# Designing an antibody Fv against a bacterial helix-turn-helix type 11 domain-containing protein

Target sequence: MTRRSQRAFFRKIYLAWLIDNGRHNLRTLQEKTGMPRRTLQDSLKDLEDIGIRCIFEQSNGERNNCGLYRVMDWGPIRRSWVRSNLLLLKEELEQ

Starting Fv, numbered sequentially along each chain: VH: EVQLQQSGPDLVKPGASVKISCKTSGYTFTDYFMHWVKQSHGKSLEWIGGIDPDDGDTSYNQKFKDKATMTVDKSSSTGYMELRSLTSEDSAVYYCTRFGFRKKPRKDLAYWGQGTLVTVSS VL: DIQMTQTTSSLSASLGDRVTITCSASQGVVLMINWYQQKPDGTVKLLIYYASRLQSGVPSRFSGSGSGTDYSLTISNLEPEDIATYYCQQDLDIFRTFGGGTKLEIK

This is the structural model for those sequences.
Amino acid sequence: MTRRSQRAFFRKIYLAWLIDNGRHNLRTLQEKTGMPRRTLQDSLKDLEDIGIRCIFEQSNGERNNCGLYRVMDWGPIRRSWVRSNLLLLKEELEQ
Amino acid sequence: EVQLQQSGPDLVKPGASVKISCKTSGYTFTDYFMHWVKQSHGKSLEWIGGIDPDDGDTSYNQKFKDKATMTVDKSSSTGYMELRSLTSEDSAVYYCTRFGFRKKPRKDLAYWGQGTLVTVSS
Amino acid sequence: DIQMTQTTSSLSASLGDRVTITCSASQGVVLMINWYQQKPDGTVKLLIYYASRLQSGVPSRFSGSGSGTDYSLTISNLEPEDIATYYCQQDLDIFRTFGGGTKLEIK
Repeated sequence: MTRRSQRAFFRKIYLAWLIDNGRHNLRTLQEKTGMPRRTLQDSLKDLEDIGIRCIFEQSNGERNNCGLYRVMDWGPIRRSWVRSNLLLLKEELEQ
Repeated sequence: EVQLQQSGPDLVKPGASVKISCKTSGYTFTDYFMHWVKQSHGKSLEWIGGIDPDDGDTSYNQKFKDKATMTVDKSSSTGYMELRSLTSEDSAVYYCTRFGFRKKPRKDLAYWGQGTLVTVSS
Repeated sequence: DIQMTQTTSSLSASLGDRVTITCSASQGVVLMINWYQQKPDGTVKLLIYYASRLQSGVPSRFSGSGSGTDYSLTISNLEPEDIATYYCQQDLDIFRTFGGGTKLEIK
């Protein structure tokens, strides 16, 4: 796995973790990660490529229809490993 | 150096509106997010909402979505928050803060304005 | 919403003391905790983010620790300018919430 591919992989893991542990839409993920909008959108779309099922779940509000991302299945990714390596993953994203 | 300079204190009547300004310097205004925070007298801080100065996109704490409106003026590097239909419960100090990361390096999470006292006459 | 609790609302200590301020969350916040200092004049500054990282310009006598739901801010060698109220804040999601604050007084 190349360094570019490894960073892309870690980025996706970190995004999935943020979504699984908090309430996030595209804008709040951008605010949290500092990722360019297009890169963030691409990374979210590509979660399926690493086996993570993530959906955008629309909410029915009286005035604003806002949706949130939700991780439905981590697939082959062990959540315990992710939790133990969060600092590493976050630092790789910041490169 | 990063600075957020807020407008001065306001004394206002119930039912009126007030607009607080937050002029920034020492960084590229559209590169970072701006948040607004309320502190009622003798109480803790409450997050009101945040705005992306680049495109004006906002998010609000549900408690404040019908009370506060955040806007920006890119040309003056200034954020604004308008509070409407004021009551005595809106009497507080309001802060703007540059909060979160946008670009590398991702350090120094927050810088705060000096606060703006709003007093709603009883 | 995630509730943040600082059970000690006021604390007195002597210059040079080591002071620990605690904060608990209603659920695990996975190190997504910030600490703020509010001076008596109302000035607010971020001290620590992500539980243990210092903001630029913050003296090394400030440190943060904790995990899960329980976090603390420690001031080693208390100085006169440390008279302030200290707030914890969870930064796990966009609906950020703050603790009630701990007012530190020096005797």

All structures and binding outcomes described here come from computation, and none has been measured.

## VH Arg106Glu and VL Arg53Tyr

For the mutant combining VH Arg106Glu and VL Arg53Tyr, binding to the target probably deteriorates. VH Arg106, in CDR-H3, has no steady contact to lose. VL Arg53, in CDR-L2, lies near the like charge of target Lys90 but forms a salt bridge with target Glu94, which tyrosine cannot do. That loss may matter, although the mutant cannot be placed reliably on the target. The starting design remains the running best.

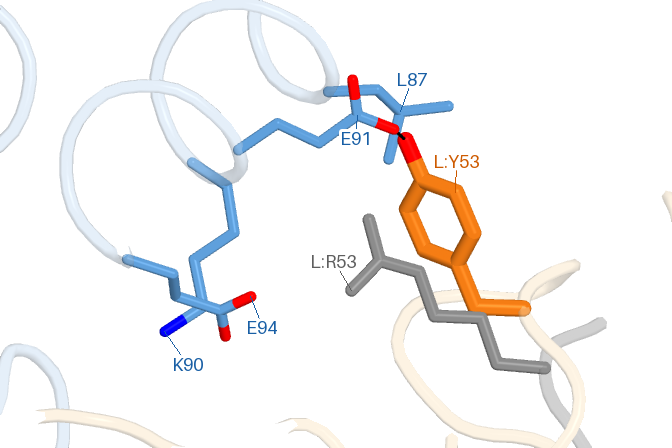
VL Arg53Tyr near target Lys90 and Glu94, with the old side chain gray, the new one orange and target residues blue. Dashes in these pictures mark polar contacts in a single prediction; the text goes by what most predictions agree on, which may be fewer bonds.

## VH Asp52Tyr and VH Lys104Asn

One would expect the mutant with VH Asp52Tyr and Lys104Asn to bind more weakly than the running best. VH Asp52, in CDR-H2, only grazes target Gln30, while VH Lys104, in CDR-H3, packs against target Gln95 and hydrogen-bonds to its backbone. The new binding geometry is too uncertain to show which substitution is responsible, and the pair is set aside.

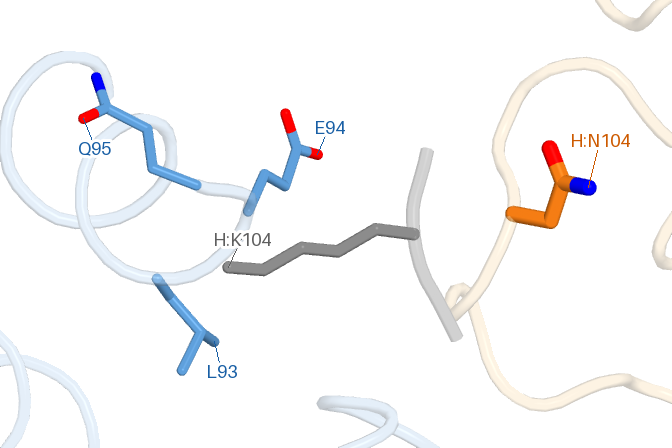
VH Lys104Asn beside target Leu93, Glu94 and Gln95.

## VH Lys104Asn, VL Met32Asp and VL Ile94Ser

Once VH Lys104Asn, VL Met32Asp and VL Ile94Ser are made, the predicted interaction is greatly strengthened. In CDR-L1, a marginally engaged methionine becomes an aspartate that forms a salt bridge with target Lys32. In CDR-L3, VL Ser94 keeps isoleucine's packing on target Thr28 and adds hydrogen bonding to the backbone of Arg23, including a backbone-to-backbone bond. Neighboring VL Asp93 now bonds to that backbone too.

VH Asn104 makes no steady contact, so the new polar interactions are the likelier source of the gain. All three substitutions enter the running best.

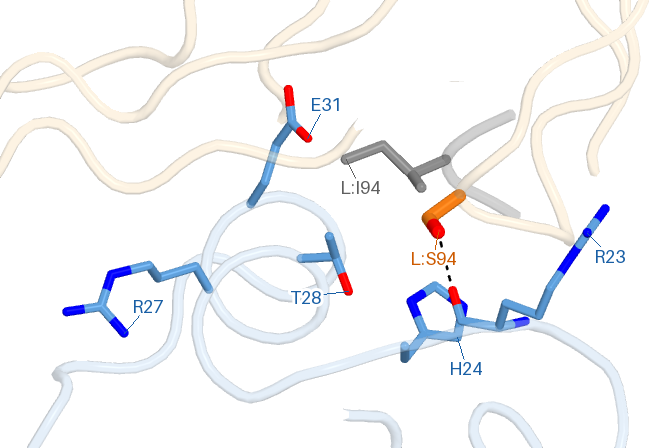
VL Ile94Ser among target Arg23, His24 and Thr28.

## VH Asp52Gly and VL Ser94Thr

For VH Asp52Gly with VL Ser94Thr, predicted binding is lower. VH position 52 barely reaches target Arg27 either way, though glycine removes a favorable nearby charge. VL Thr94 gains a hydrogen bond to target Thr28 and still bonds to the Arg23 backbone, but the backbone-to-backbone link disappears. Its extra methyl group may hinder the close approach of the loops. Neither substitution is kept.

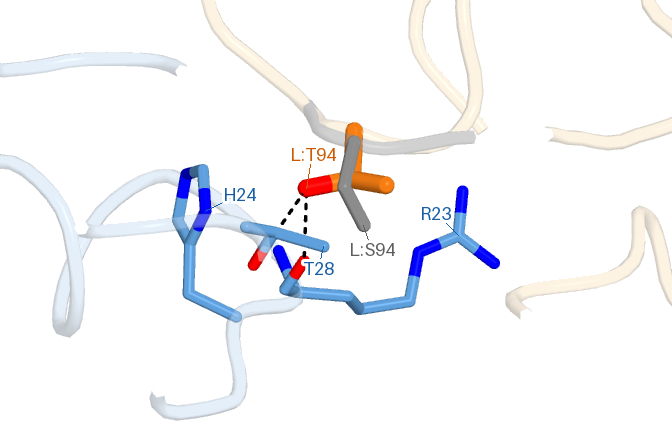
VL Ser94Thr beside target Arg23, His24 and Thr28.

## VH Phe99Tyr and VH Phe101Trp

With VH Phe99Tyr and Phe101Trp, the modelled affinity is compromised. Both enlarge aromatic residues in CDR-H3. VH Tyr99 now packs on target Glu31, but VH His35, in CDR-H1, stops doing so. VH Trp101 only brushes target Gly34, whereas phenylalanine also brushed Glu31 and Lys32. The added bulk seems to displace contacts rather than extend them, and the running best stands.

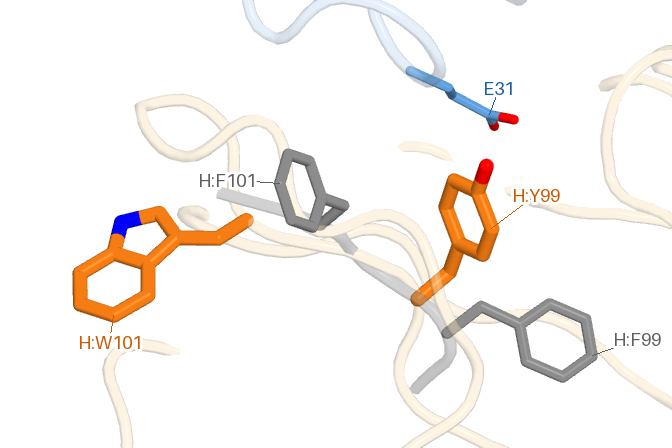
VH Phe99Tyr and Phe101Trp near target Glu31, with the old binder laid onto the new pose.

## VL Asp32Glu and VL Phe95Met

With VL Asp32Glu and Phe95Met, the predicted affinity falls. VL Glu32 retains the salt bridge to target Lys32 and adds a hydrogen bond to Tyr14. In CDR-L3, methionine packs on target Arg23 as phenylalanine did. The contacts do not explain the decline, although longer or more flexible side chains may cost more to hold in place. The mutant is dropped.

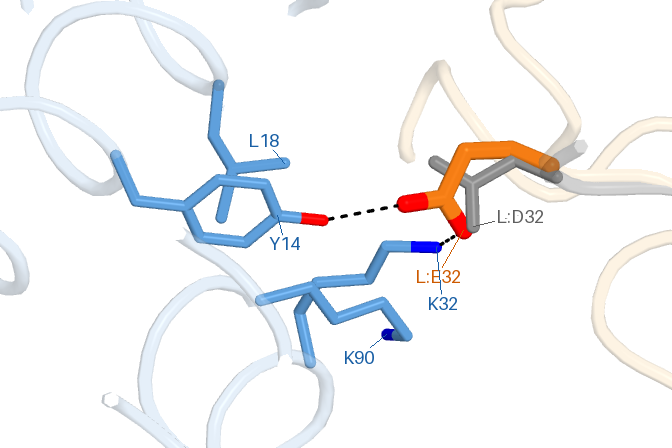
VL Asp32Glu with target Tyr14, Leu18, Lys32 and Lys90.

## VH Pro105Gly and VL Leu31Phe

For the mutant carrying VH Pro105Gly and VL Leu31Phe, binding probably improves. In CDR-H3, glycine lightly touches target Gly34, where proline had no steady contact. In CDR-L1, phenylalanine gives up leucine's faint contact with target Leu87. Elsewhere, VL Leu92 in CDR-L3 gains packing on target Trp17. The benefit may be indirect, perhaps because removing proline's ring frees the backbone to settle. Both substitutions join the running best.

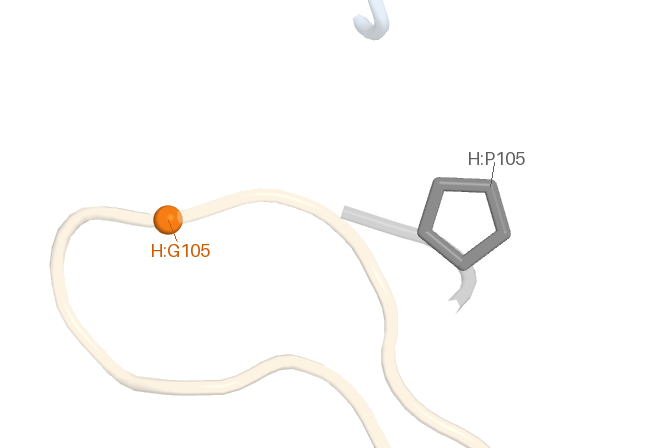
VH Pro105Gly, with the old binder laid onto the new pose and no target residue close enough to draw.

## VH Gly100Met and VL Asp93Phe

The mutant with VH Gly100Met and VL Asp93Phe is expected to bind far more weakly than the running best. VL Asp93 packs on the target's Gly22–Arg23 loop, bonding to the arginine's backbone and pairing with its charge. Phenylalanine cannot form that salt bridge, and methionine adds bulk where VH Gly100, in CDR-H3, skims target Glu31. No dependable bound structure emerges to test either explanation, and both substitutions are discarded.

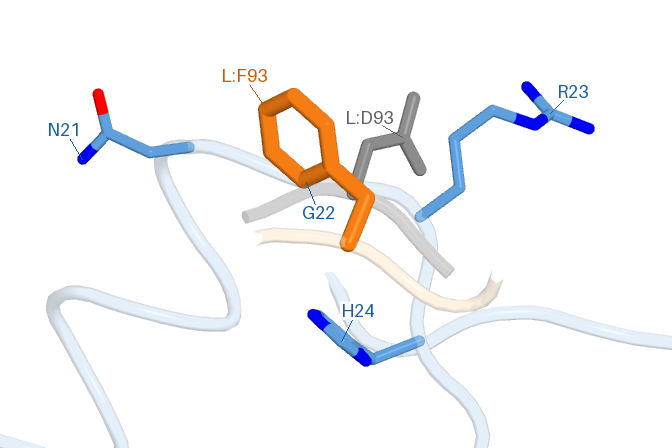
VL Asp93Phe beside target Asn21, Gly22, Arg23 and His24.

## VH Gly100Arg, VH Arg102His and VL Phe95Trp

Once VH Gly100Arg, VH Arg102His and VL Phe95Trp are introduced, the modelled interaction is severely undermined. The CDR-H3 positions lose their light contacts with target Glu31 and Gly34, so the new arginine finds no steady charge partner. VL Trp95 still packs on target Arg23. VH Phe99 gains packing on Glu31, while VL Leu92 leaves Trp17.

These shifts hardly explain so large a decline. Both mutants that replace VH Gly100 fare poorly, however, suggesting a need for glycine's small size or flexibility. The running best is unchanged.

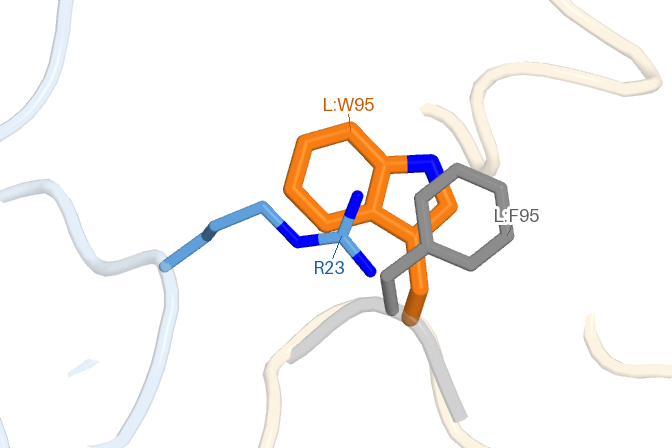
VL Phe95Trp against target Arg23.

## VL Tyr50Phe, VL Leu92Ser and VL Ser94Asp

For VL Tyr50Phe, Leu92Ser and Ser94Asp together, computed binding is much lower. VL Tyr50, in CDR-L2, packs on target Leu87 and Lys90, and VL Leu92 covers target Trp17 and Asn21. Serine at 92 removes much of that nonpolar surface, while aspartate at 94 brings a charge to a site of close backbone contact. Either could be costly, but the mutant's placement is uncertain. None is carried forward.

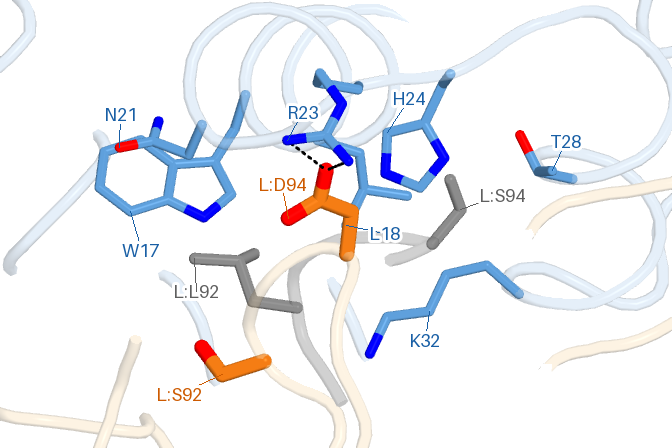
VL Leu92Ser and Ser94Asp near target Trp17, Asn21, Arg23 and Thr28.

## VH Phe101His, VH Asn104Ile and VL Asp91Trp

Predicted affinity for the mutant with VH Phe101His, VH Asn104Ile and VL Asp91Trp is compromised. In CDR-L3, VL Trp91 keeps a backbone hydrogen bond to target Lys32 but trades aspartate's salt bridge for packing. VH position 101 stops packing on that lysine, and VL Leu92 leaves target Asn21. New contacts, from VH Ile104 to target Pro36 and VL Asp32 to target Lys90, apparently do not compensate. The mutant is set aside.

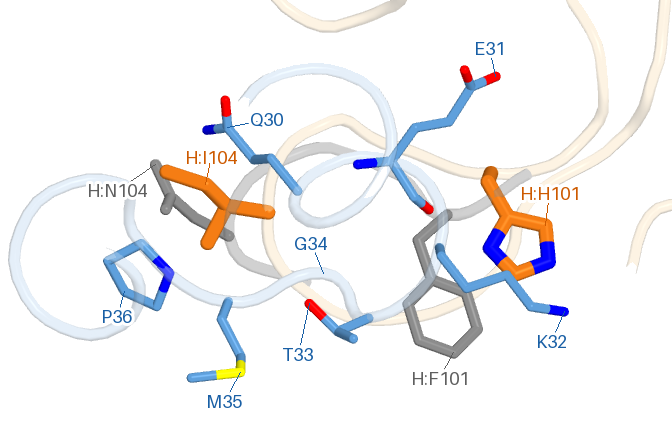
VH Phe101His and Asn104Ile along the target segment from Gln30 to Pro36.

## VH Asn104Lys and VL Ser94Ile

With VH Asn104Lys and VL Ser94Ile, which restore the starting residues, the modelled affinity falls. VH position 104 only grazes target Gly34 in either form, and VH Gly105 gains a backbone bond there. VL Ile94 packs on target Arg23 and Thr28 but loses serine's hydrogen bonding, which suggests that packing alone serves this loop less well. VH Asn104 and VL Ser94 stay.

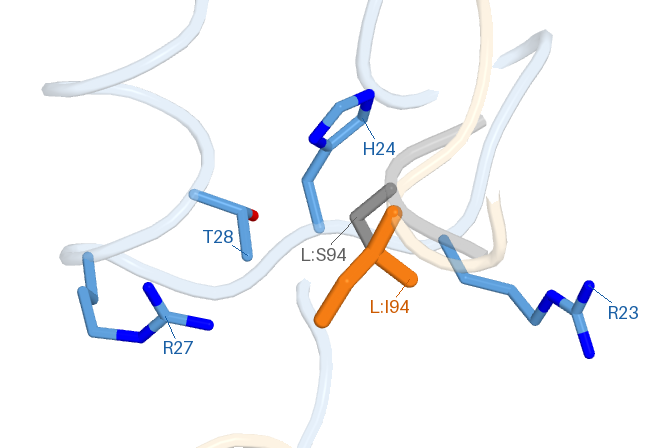
VL Ser94Ile among target Arg23, His24 and Thr28.

## VH Asp57Glu and VL Val29Thr

For VH Asp57Glu with VL Val29Thr, binding probably persists about unchanged. In CDR-H2, the longer glutamate adds a salt bridge to the existing packing on target Arg27. In CDR-L1, threonine brushes target Trp17 and Leu86, where valine had no steady contact. VH Tyr60, Lys65 and Ala68 also reach target Arg63. Why these additions bring no clear benefit is not evident, and the running best stands.

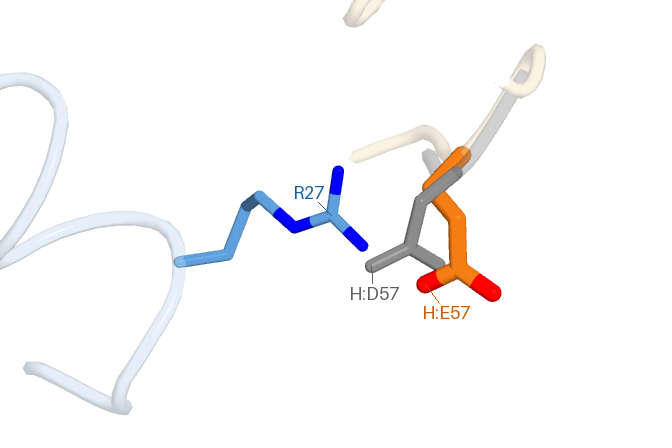
VH Asp57Glu beside target Arg27.

## VH Phe101Lys and VH Asn104Arg

One would expect the mutant with VH Phe101Lys and Asn104Arg to bind about as tightly as the running best. VH position 101 loses its packing on target Lys32, as does VH His35 on Glu31. VH Arg104 gains packing on target Leu93 but approaches the like charge of Arg11. Gains and losses may cancel, or these positions may contribute little. The pair is not adopted.

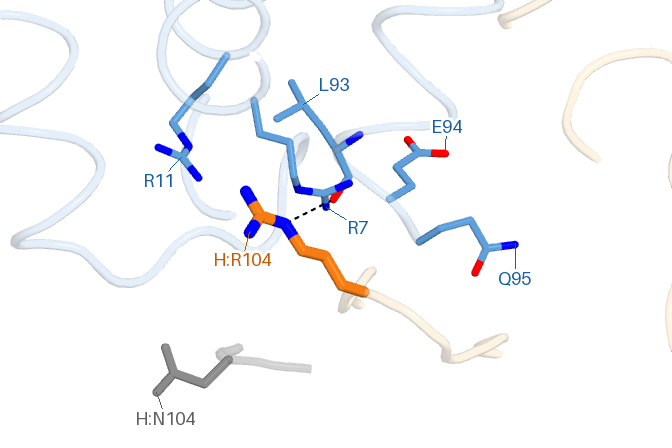
VH Asn104Arg near target Arg7, Arg11 and Leu93, with the old binder laid onto the new pose.

## VL Val29Ile and VL Val30Gly

Once VL Val29Ile and Val30Gly are made, the predicted interaction is strengthened. VL position 29 still makes no steady contact, and glycine at 30 reduces valine's packing on target Trp17 and Leu86 to a light touch. Yet VL Phe31 now packs on target Leu86 and Leu87, and VL Leu92 moves from Trp17 to Leu18. A smaller, more flexible neighbor may let the phenylalanine reach this hydrophobic patch. The mutant becomes the running best.

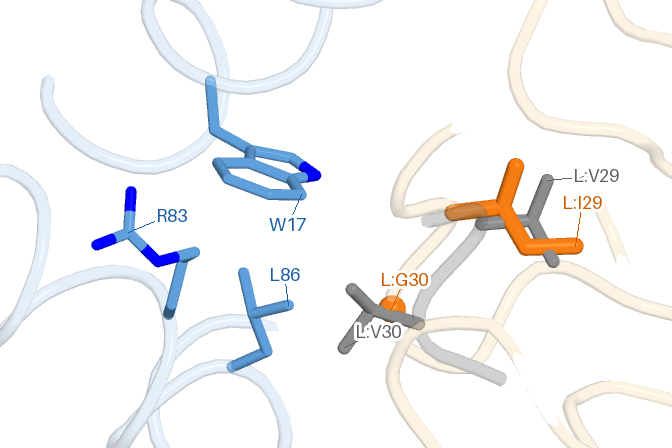
VL Val29Ile and Val30Gly near target Trp17, Arg83 and Leu86.

## VH Phe33Leu and VL Asp91Phe

For VH Phe33Leu with VL Asp91Phe, predicted binding is far lower. In CDR-H1, leucine keeps phenylalanine's packing on target Glu31 but loses Arg27. VL Phe91, like tryptophan earlier, packs on target Lys32 without a salt bridge, suggesting that charge matters here. VL Phe31 also leaves its leucine patch, and VL Gln27 loses a hydrogen bond to the target Asn21 backbone. Gains elsewhere, including a salt bridge from VL Asp32 to target Lys90, seem insufficient. Neither substitution is kept.

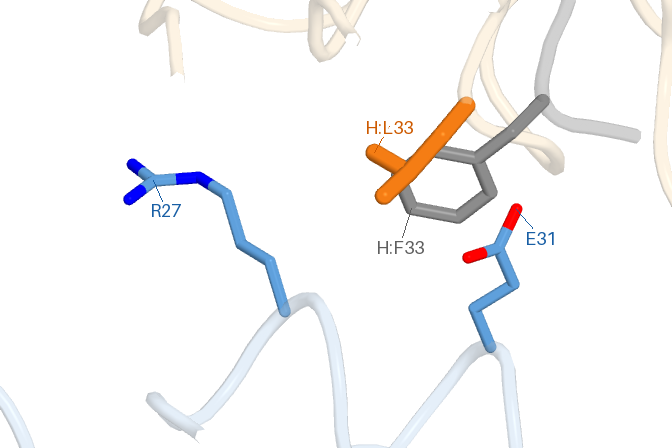
VH Phe33Leu beside target Arg27 and Glu31.

## The final design and its target

The best design carries VH Lys104Asn and Pro105Gly with VL Val29Ile, Val30Gly, Leu31Phe, Met32Asp and Ile94Ser. It has a confidently modelled interface and is predicted to bind far better than the starting Fv.

Final sequences: VH: EVQLQQSGPDLVKPGASVKISCKTSGYTFTDYFMHWVKQSHGKSLEWIGGIDPDDGDTSYNQKFKDKATMTVDKSSSTGYMELRSLTSEDSAVYYCTRFGFRKNGRKDLAYWGQGTLVTVSS VL: DIQMTQTTSSLSASLGDRVTITCSASQGIGFDINWYQQKPDGTVKLLIYYASRLQSGVPSRFSGSGSGTDYSLTISNLEPEDIATYYCQQDLDSFRTFGGGTKLEIK

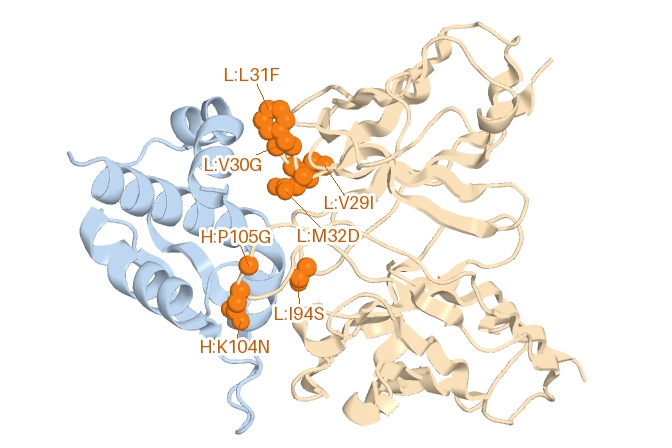
The final complex, with the target pale blue, the binder pale orange and side chains that differ from the start as orange spheres.

Although no substitution was tested alone, the predictions favor matching the target's charges. Target Lys32 pairs with aspartates at VL 32 and 91, Arg23 with VL Asp1 and Asp93, and Arg27 with VH Asp52 and Asp55. Target Glu31 takes VL Arg96 and a hydrogen bond from VH His35, while Glu94 takes VL Arg53.

They also favor a small serine at VL 94 for bonding to the target's Arg23 backbone, and hydrophobic cover on its helices: VL Phe31 and Tyr50 around Leu86 and Leu87, VL Leu92 on Leu18, and VH Phe33 on Arg27 and Glu31. Glycines at VL 30 and VH 105 may help the loops fit. The changes to avoid, on this computed evidence, are exchanging salt-bridging residues for aromatics, enlarging VH Gly100 or VL Ser94, and trimming side chains that already pack unless a neighbor can take their place.